# Replacements in a minibinder against an Aeoliella polyhydroxyalkanoic acid system protein

The target was the polyhydroxyalkanoic acid system protein (PHA_gran_rgn) from Aeoliella, or possibly one domain of it.

Target sequence: MPQFNVSVPHYTTKEEASTKIRYLLEGISAKYSDKIKNLEQTFDGDRMQFSFKTLGMNVTGEGLVDDEYVTVKGNIPIAAMMFKGQIESTIKDSLVRLLKPPKA

Starting minibinder sequence: GKEKIADEVFENAKEYIERISDDDDEENKEEFEEVKGGLFLALILLLVAGFDPETLKNRFESLLEGMKKSGVNPEYYEKFKKIKEIFD

All structures and effects on binding here are a model's predictions, presumably reasonable but never measured.

## Round 1: I44L

Ile44, on the binder's helix 2, lay against target Thr54 and Leu55. With leucine there, the design ranked lower than the starting sequence, which remained the parent. Leu44 kept only Thr54. Binder Leu41 gained target Val59, but Leu45 and Leu46 lost target Phe52 and Ile87, respectively, and Ile86 lost its backbone hydrogen bond to target Lys35. The two side chains are equal in size, so the position of the branch probably mattered.

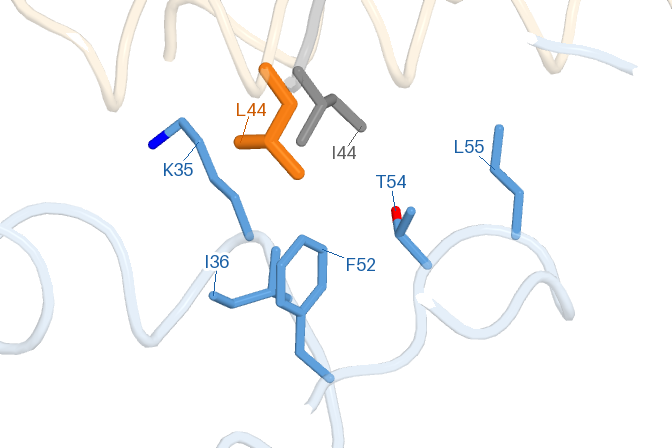
I44L beside target Lys35, Ile36, Phe52, Thr54 and Leu55, with the old side chain gray, the new one orange and target residues blue. Here and below, any dashes link polar atoms that lie close in one sampled model; the text follows the consensus of the predictions, so the two can differ.

## Round 2: K2L and V48I

In the binder, Lys2 on helix 1 had no consistent partner, while Val48 on helix 2 rested on target Ile28 and Tyr32. The pair ranked far higher and became the parent.

Leu2 reached target Asp93, and Ile48 kept valine's partners. The binder also shifted: its Asn12 now touched target Phe83 and hydrogen-bonded to Gln86 and the Met82 backbone. Binder Leu41 left target Pro77 and Ala80, and binder Ile44 left Thr54. A fuller hydrophobic fit at position 48 and better seating of helix 1 may both have helped, but neither replacement was tried alone.

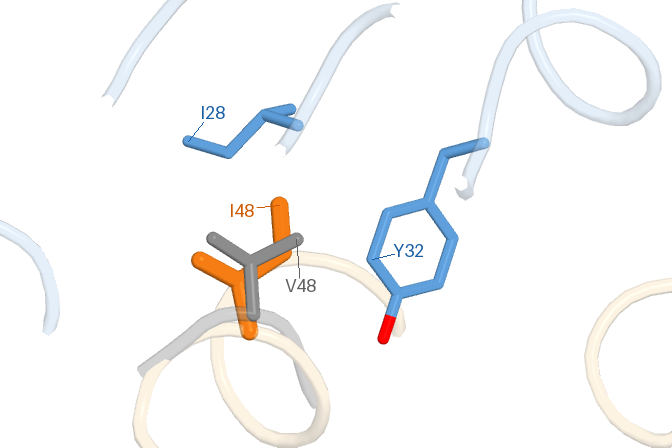
V48I beside target Ile28 and Tyr32, with the old binder laid onto the new pose.

## Round 3: K36W

The binder's Lys36, on helix 2, touched target Leu55. Tryptophan ranked lower and was dropped. It still met Leu55, but binder Ile83 lost that contact, and the binder's Gly37 backbone lost a hydrogen bond to target Thr54. The bulky ring may have crowded its neighbours without finding a new partner.

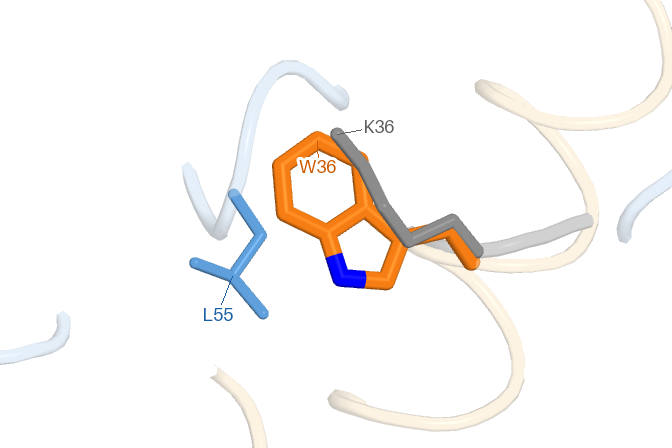
K36W beside target Leu55.

## Round 4: I5V and Y16R

Both replacements fell on binder helix 1, where Ile5 contacted target Gln86 and Ser89, and Tyr16 contacted target Met82. Together they ranked far lower, so the parent stayed. The variant could not be placed reliably on the target. Trading an aromatic ring for a charge beside methionine could have been costly, as could shortening residue 5, but this round did not separate the two.

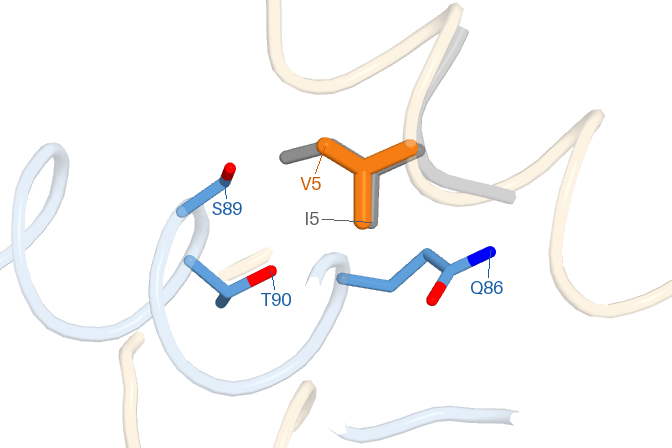
I5V with target Gln86, Ser89 and Thr90.

## Round 5: L45M

Leu45 of binder helix 2 sat against Ile87, Thr90 and Ile91 on a target helix. The methionine variant ranked lower and was set aside. Met45 retained only Ile91; binder Ile5 gained Thr90, while Leu2 lost target Asp93. A flexible, unbranched chain probably filled this largely hydrophobic patch less well than leucine's forked tip.

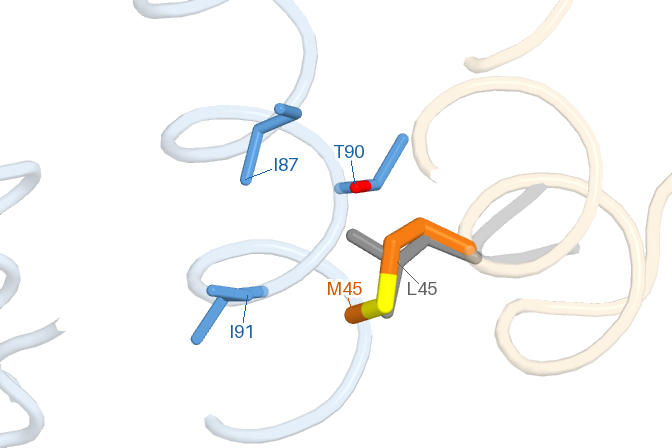
L45M against target Ile87, Thr90 and Ile91.

## Round 6: L41H

Binder Leu41, also on helix 2, nestled among target Phe52, Met57 and Ile87. Histidine ranked far lower, leaving the parent in place.

His41 kept Met57 and hydrogen-bonded to target Thr54. The backbones of binder Gly38 and Leu47 gained hydrogen bonds to target Ala79 and Tyr32, respectively, but binder Asn12 lost its links to Met82, Phe83 and Gln86. The new bonds apparently could not repay the cost of putting a polar ring in a hydrophobic pocket.

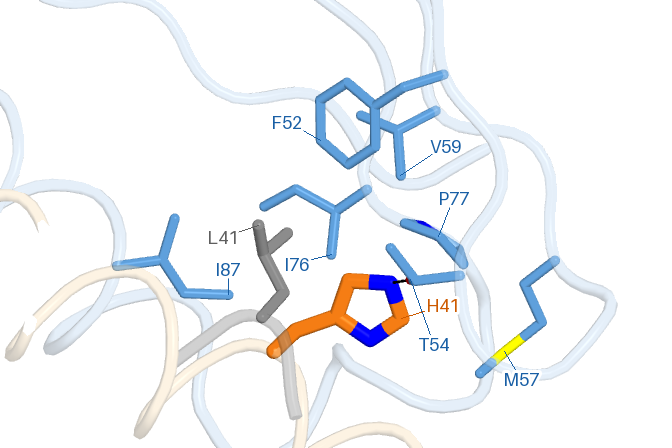
L41H among target Phe52, Thr54, Met57, Val59, Ile76, Pro77 and Ile87.

## Round 7: I86V

Ile86, on binder helix 4, only grazed target Lys35. Valine ranked higher and joined K2L and V48I in the parent. Its contact with Lys35 was just as faint. Elsewhere, binder Ala13 gained target Phe83, and binder Gly37 lost its backbone hydrogen bond to Thr54. The local contacts did not explain the gain, though a small adjustment between the binder's helices was possible.

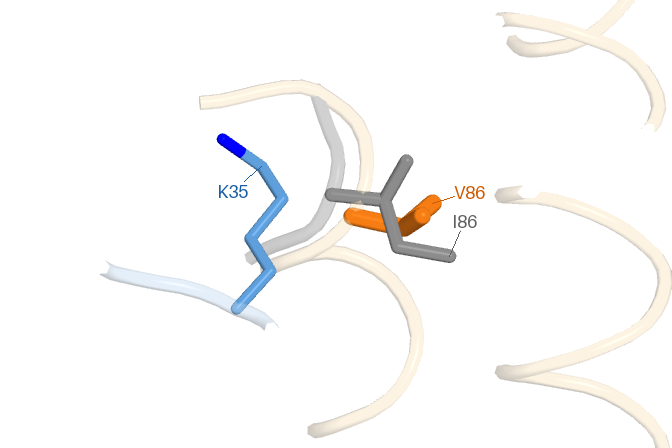
I86V near target Lys35.

## Round 8: G38I

On binder helix 2, Gly38 made glancing contact with target Met57, Ala80 and Phe83. The design with isoleucine ranked far lower and was discarded. No dependable binding arrangement emerged. Glycine probably let the helix approach closely, leaving no room for a branched side chain even among hydrophobic neighbours.

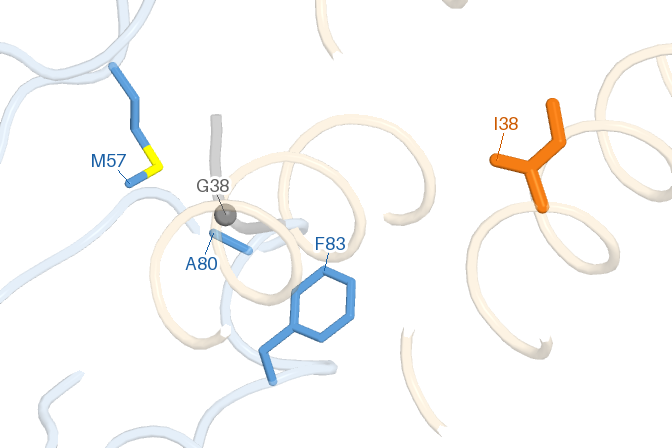
G38I near target Met57, Ala80 and Phe83, with the variant laid onto the parent's pose.

## Round 9: I5T and D88T

Binder Ile5 on helix 1 touched target Gln86 and Ser89, and the binder's last residue, Asp88, hydrogen-bonded through its backbone to target Lys35. The double replacement ranked about level with the parent, which was retained.

Thr5 kept only Gln86, Thr88 preserved the bond, and binder Leu41 lost target Ile87. A backbone bond plausibly needed no particular side chain. The tolerance of a smaller residue 5 also hinted, without proof, that Y16R had been the costlier part of round 4.

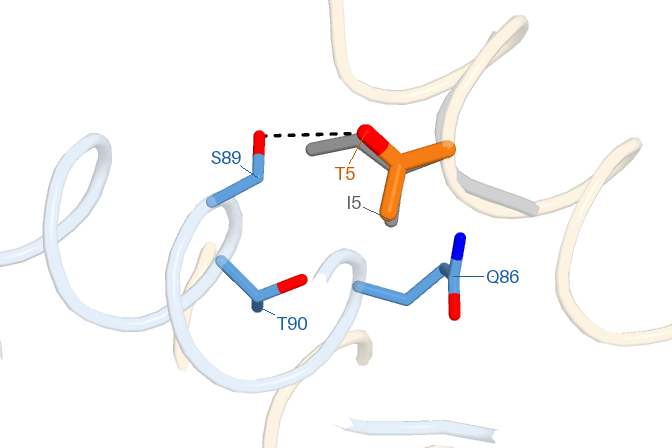
I5T with target Gln86, Ser89 and Thr90.

## Round 10: E8Y

Glu8 on binder helix 1 lay against target Gln86 and hydrogen-bonded to it. Tyrosine lowered the ranking and was not kept. The ring still touched Gln86 but made no hydrogen bond, while binder Asn12 and Leu46 lost target Phe83 and Thr90, respectively. Glutamate's carboxylate was probably better placed to accept a bond from the glutamine amide.

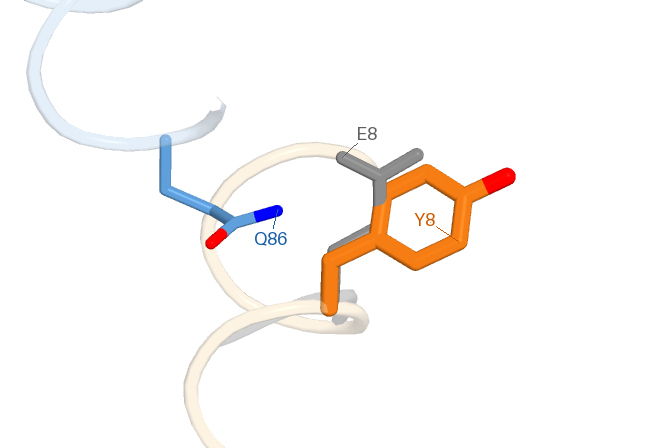
E8Y beside target Gln86.

## Round 11: E34I and E85K

Binder Glu34, on helix 2, touched target Pro77 and Ala79 and hydrogen-bonded to the Ala79 backbone. Glu85, on binder helix 4, brushed target Lys35 and Leu55. This pair ranked lower, and both glutamates stayed.

Ile34 added target Ala80 but gave up the hydrogen bond, and Lys85 brushed only Lys35. Losing a bond near the start of a target helix could have hurt, as could placing a positive charge near lysine; their shares were unresolved.

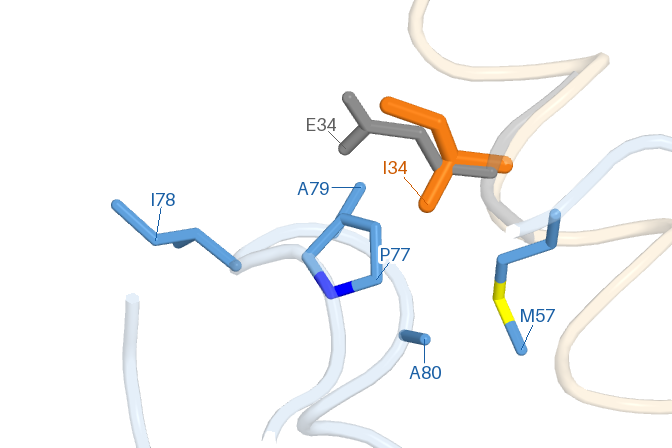
E34I near target Met57, Pro77, Ile78, Ala79 and Ala80.

## Round 12: K82Q

Lys82 on binder helix 4 just reached target Leu55. Glutamine left the ranking essentially unchanged and was not adopted. Gln82 rested more fully on Leu55, but this peripheral contact seemed to add little.

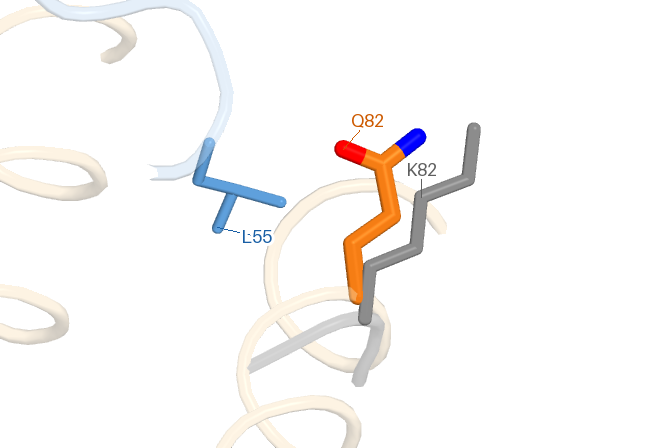
K82Q beside target Leu55.

## Round 13: G37I

The binder's Gly37, on helix 2, skimmed target Thr54, Leu55 and Met57. Isoleucine here ranked far below the parent, which kept its glycine. The model found no convincing placement for the variant. As at position 38, the added bulk probably obstructed the helix's approach.

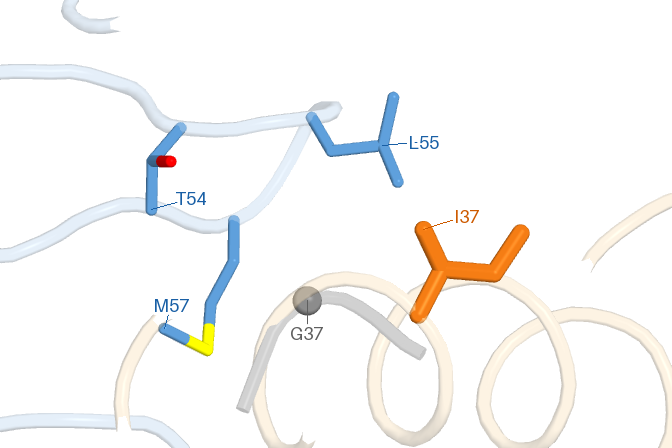
G37I near target Thr54, Leu55 and Met57, with the variant laid onto the parent's pose.

## Round 14: K82S

Binder Lys82, with its faint contact to target Leu55, was next replaced by serine. The variant ranked about the same, and the parent stood. Ser82 also grazed Leu55. Taken with glutamine, this suggested that neither length nor positive charge mattered much here.

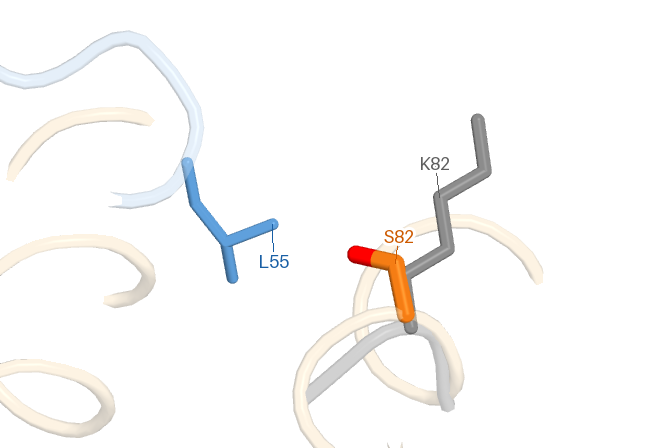
K82S beside target Leu55.

## Round 15: L46H

Leu46 on binder helix 2 leaned on target Thr90. The ranking fell far with histidine, so leucine stayed. The modelled complex was too uncertain to assign contacts. A polar ring may have disrupted the helix's hydrophobic face or the binder's own core.

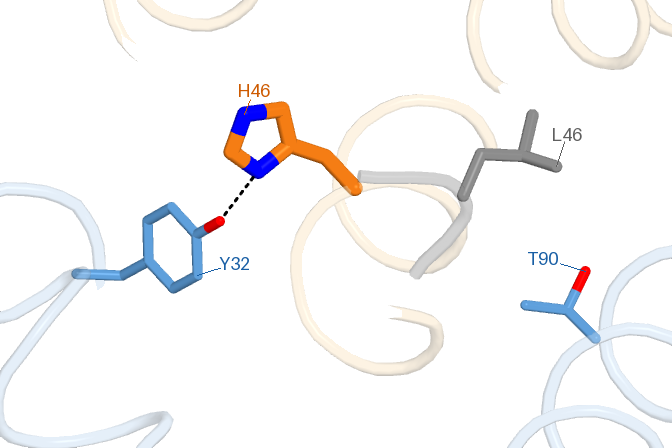
L46H with target Tyr32 and Thr90.

## Round 16: L45V

Binder Leu45 still spanned target Ile87, Thr90 and Ile91. Shortening it to valine gave a lower-ranked design that was not carried forward. Val45 touched only Thr90, and binder Leu2, Asn12 and Leu46 lost target Asp93, Phe83 and Thr90, respectively. Since methionine had also ranked lower, the site appeared to need leucine's reach and shape as well as its hydrophobicity.

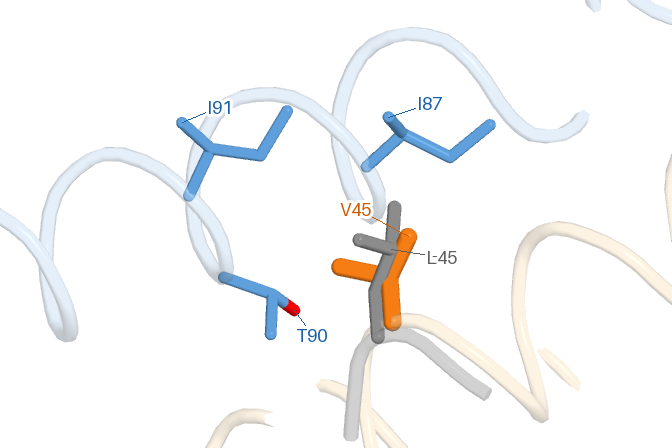
L45V against target Ile87, Thr90 and Ile91.

## Round 17: G37A and F40A

On binder helix 2, Gly37 lightly touched target Thr54, Leu55 and Met57, while Phe40 covered target Lys35, Thr54 and Leu55. The two alanines ranked lower and were dropped.

Ala37 met Met57, and Ala40 kept only Leu55. Binder Val35 lost target Phe83, and binder Lys36 lost Leu55. Either removing the broad ring or adding a methyl group at a tight spot could have been responsible.

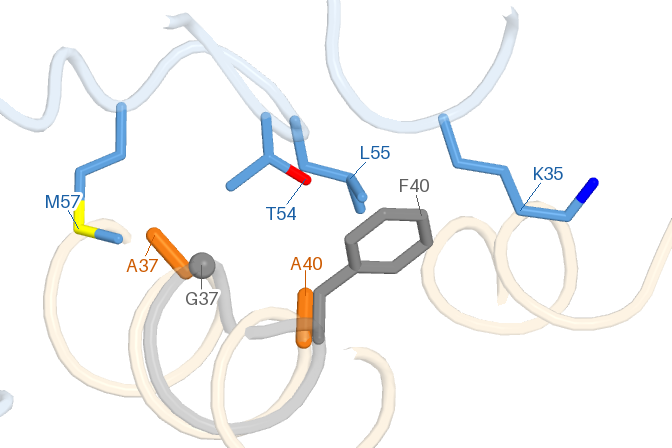
F40A and G37A with target Lys35, Thr54, Leu55 and Met57.

## Round 18: V35F

Val35 on binder helix 2 fitted against target Ala79, Met82 and Phe83. Phenylalanine ranked far lower, and the parent was unchanged. Phe35 kept Met82 and Phe83 but lost Ala79. The ring may have been too large, although the contacts alone did not explain so steep a drop.

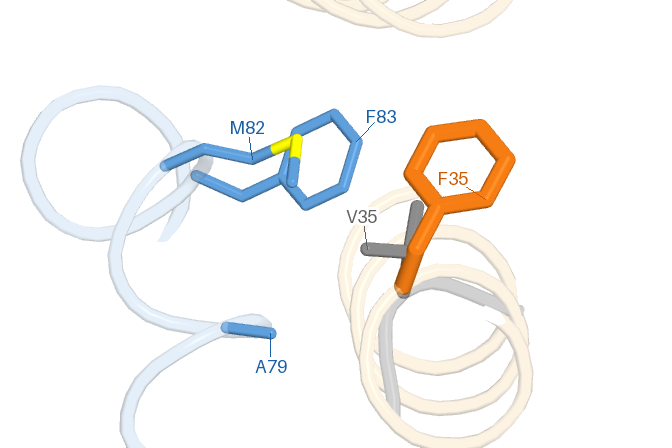
V35F beside target Ala79, Met82 and Phe83.

## The design with K2L, V48I and I86V

The best design was the parent from round 7. It ranked far higher than the start, and its interface was predicted with confidence.

Final sequence: GLEKIADEVFENAKEYIERISDDDDEENKEEFEEVKGGLFLALILLLIAGFDPETLKNRFESLLEGMKKSGVNPEYYEKFKKIKEVFD

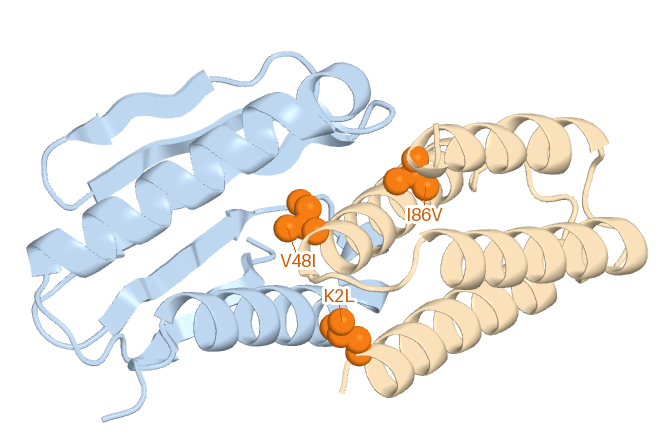
The whole final complex, with the target pale blue, the binder pale orange and side chains that differ from the start as orange spheres.

## What this target wants from a binder

The predictions favored a closely fitted hydrophobic face on binder helix 2: Leu41 against target Phe52, Met57 and Ile87, Leu45 across Ile87, Thr90 and Ile91, and Leu46 on Thr90. On the same helix they preferred isoleucine to leucine at 44, compact valine at 35 and glycine at 37 and 38. Binder Ile48 on target Ile28 and Tyr32, Phe40 over target Thr54 and Leu55, and Leu2 by target Asp93 were supported only by paired replacements.

The favored models also kept hydrogen bonds from binder Glu8 and Asn12 to target Gln86, and from binder Asn12 and Glu34 to the target backbone at Met82 and Ala79. On binder helix 4, valine was preferred at 86 for unclear reasons, while position 82 accepted each polar residue tried.

The predictions argued most strongly against histidine at binder positions 41 and 46, large side chains at 35, 37 and 38, and I5V combined with Y16R. They also disfavored tyrosine at 8 and tryptophan at 36.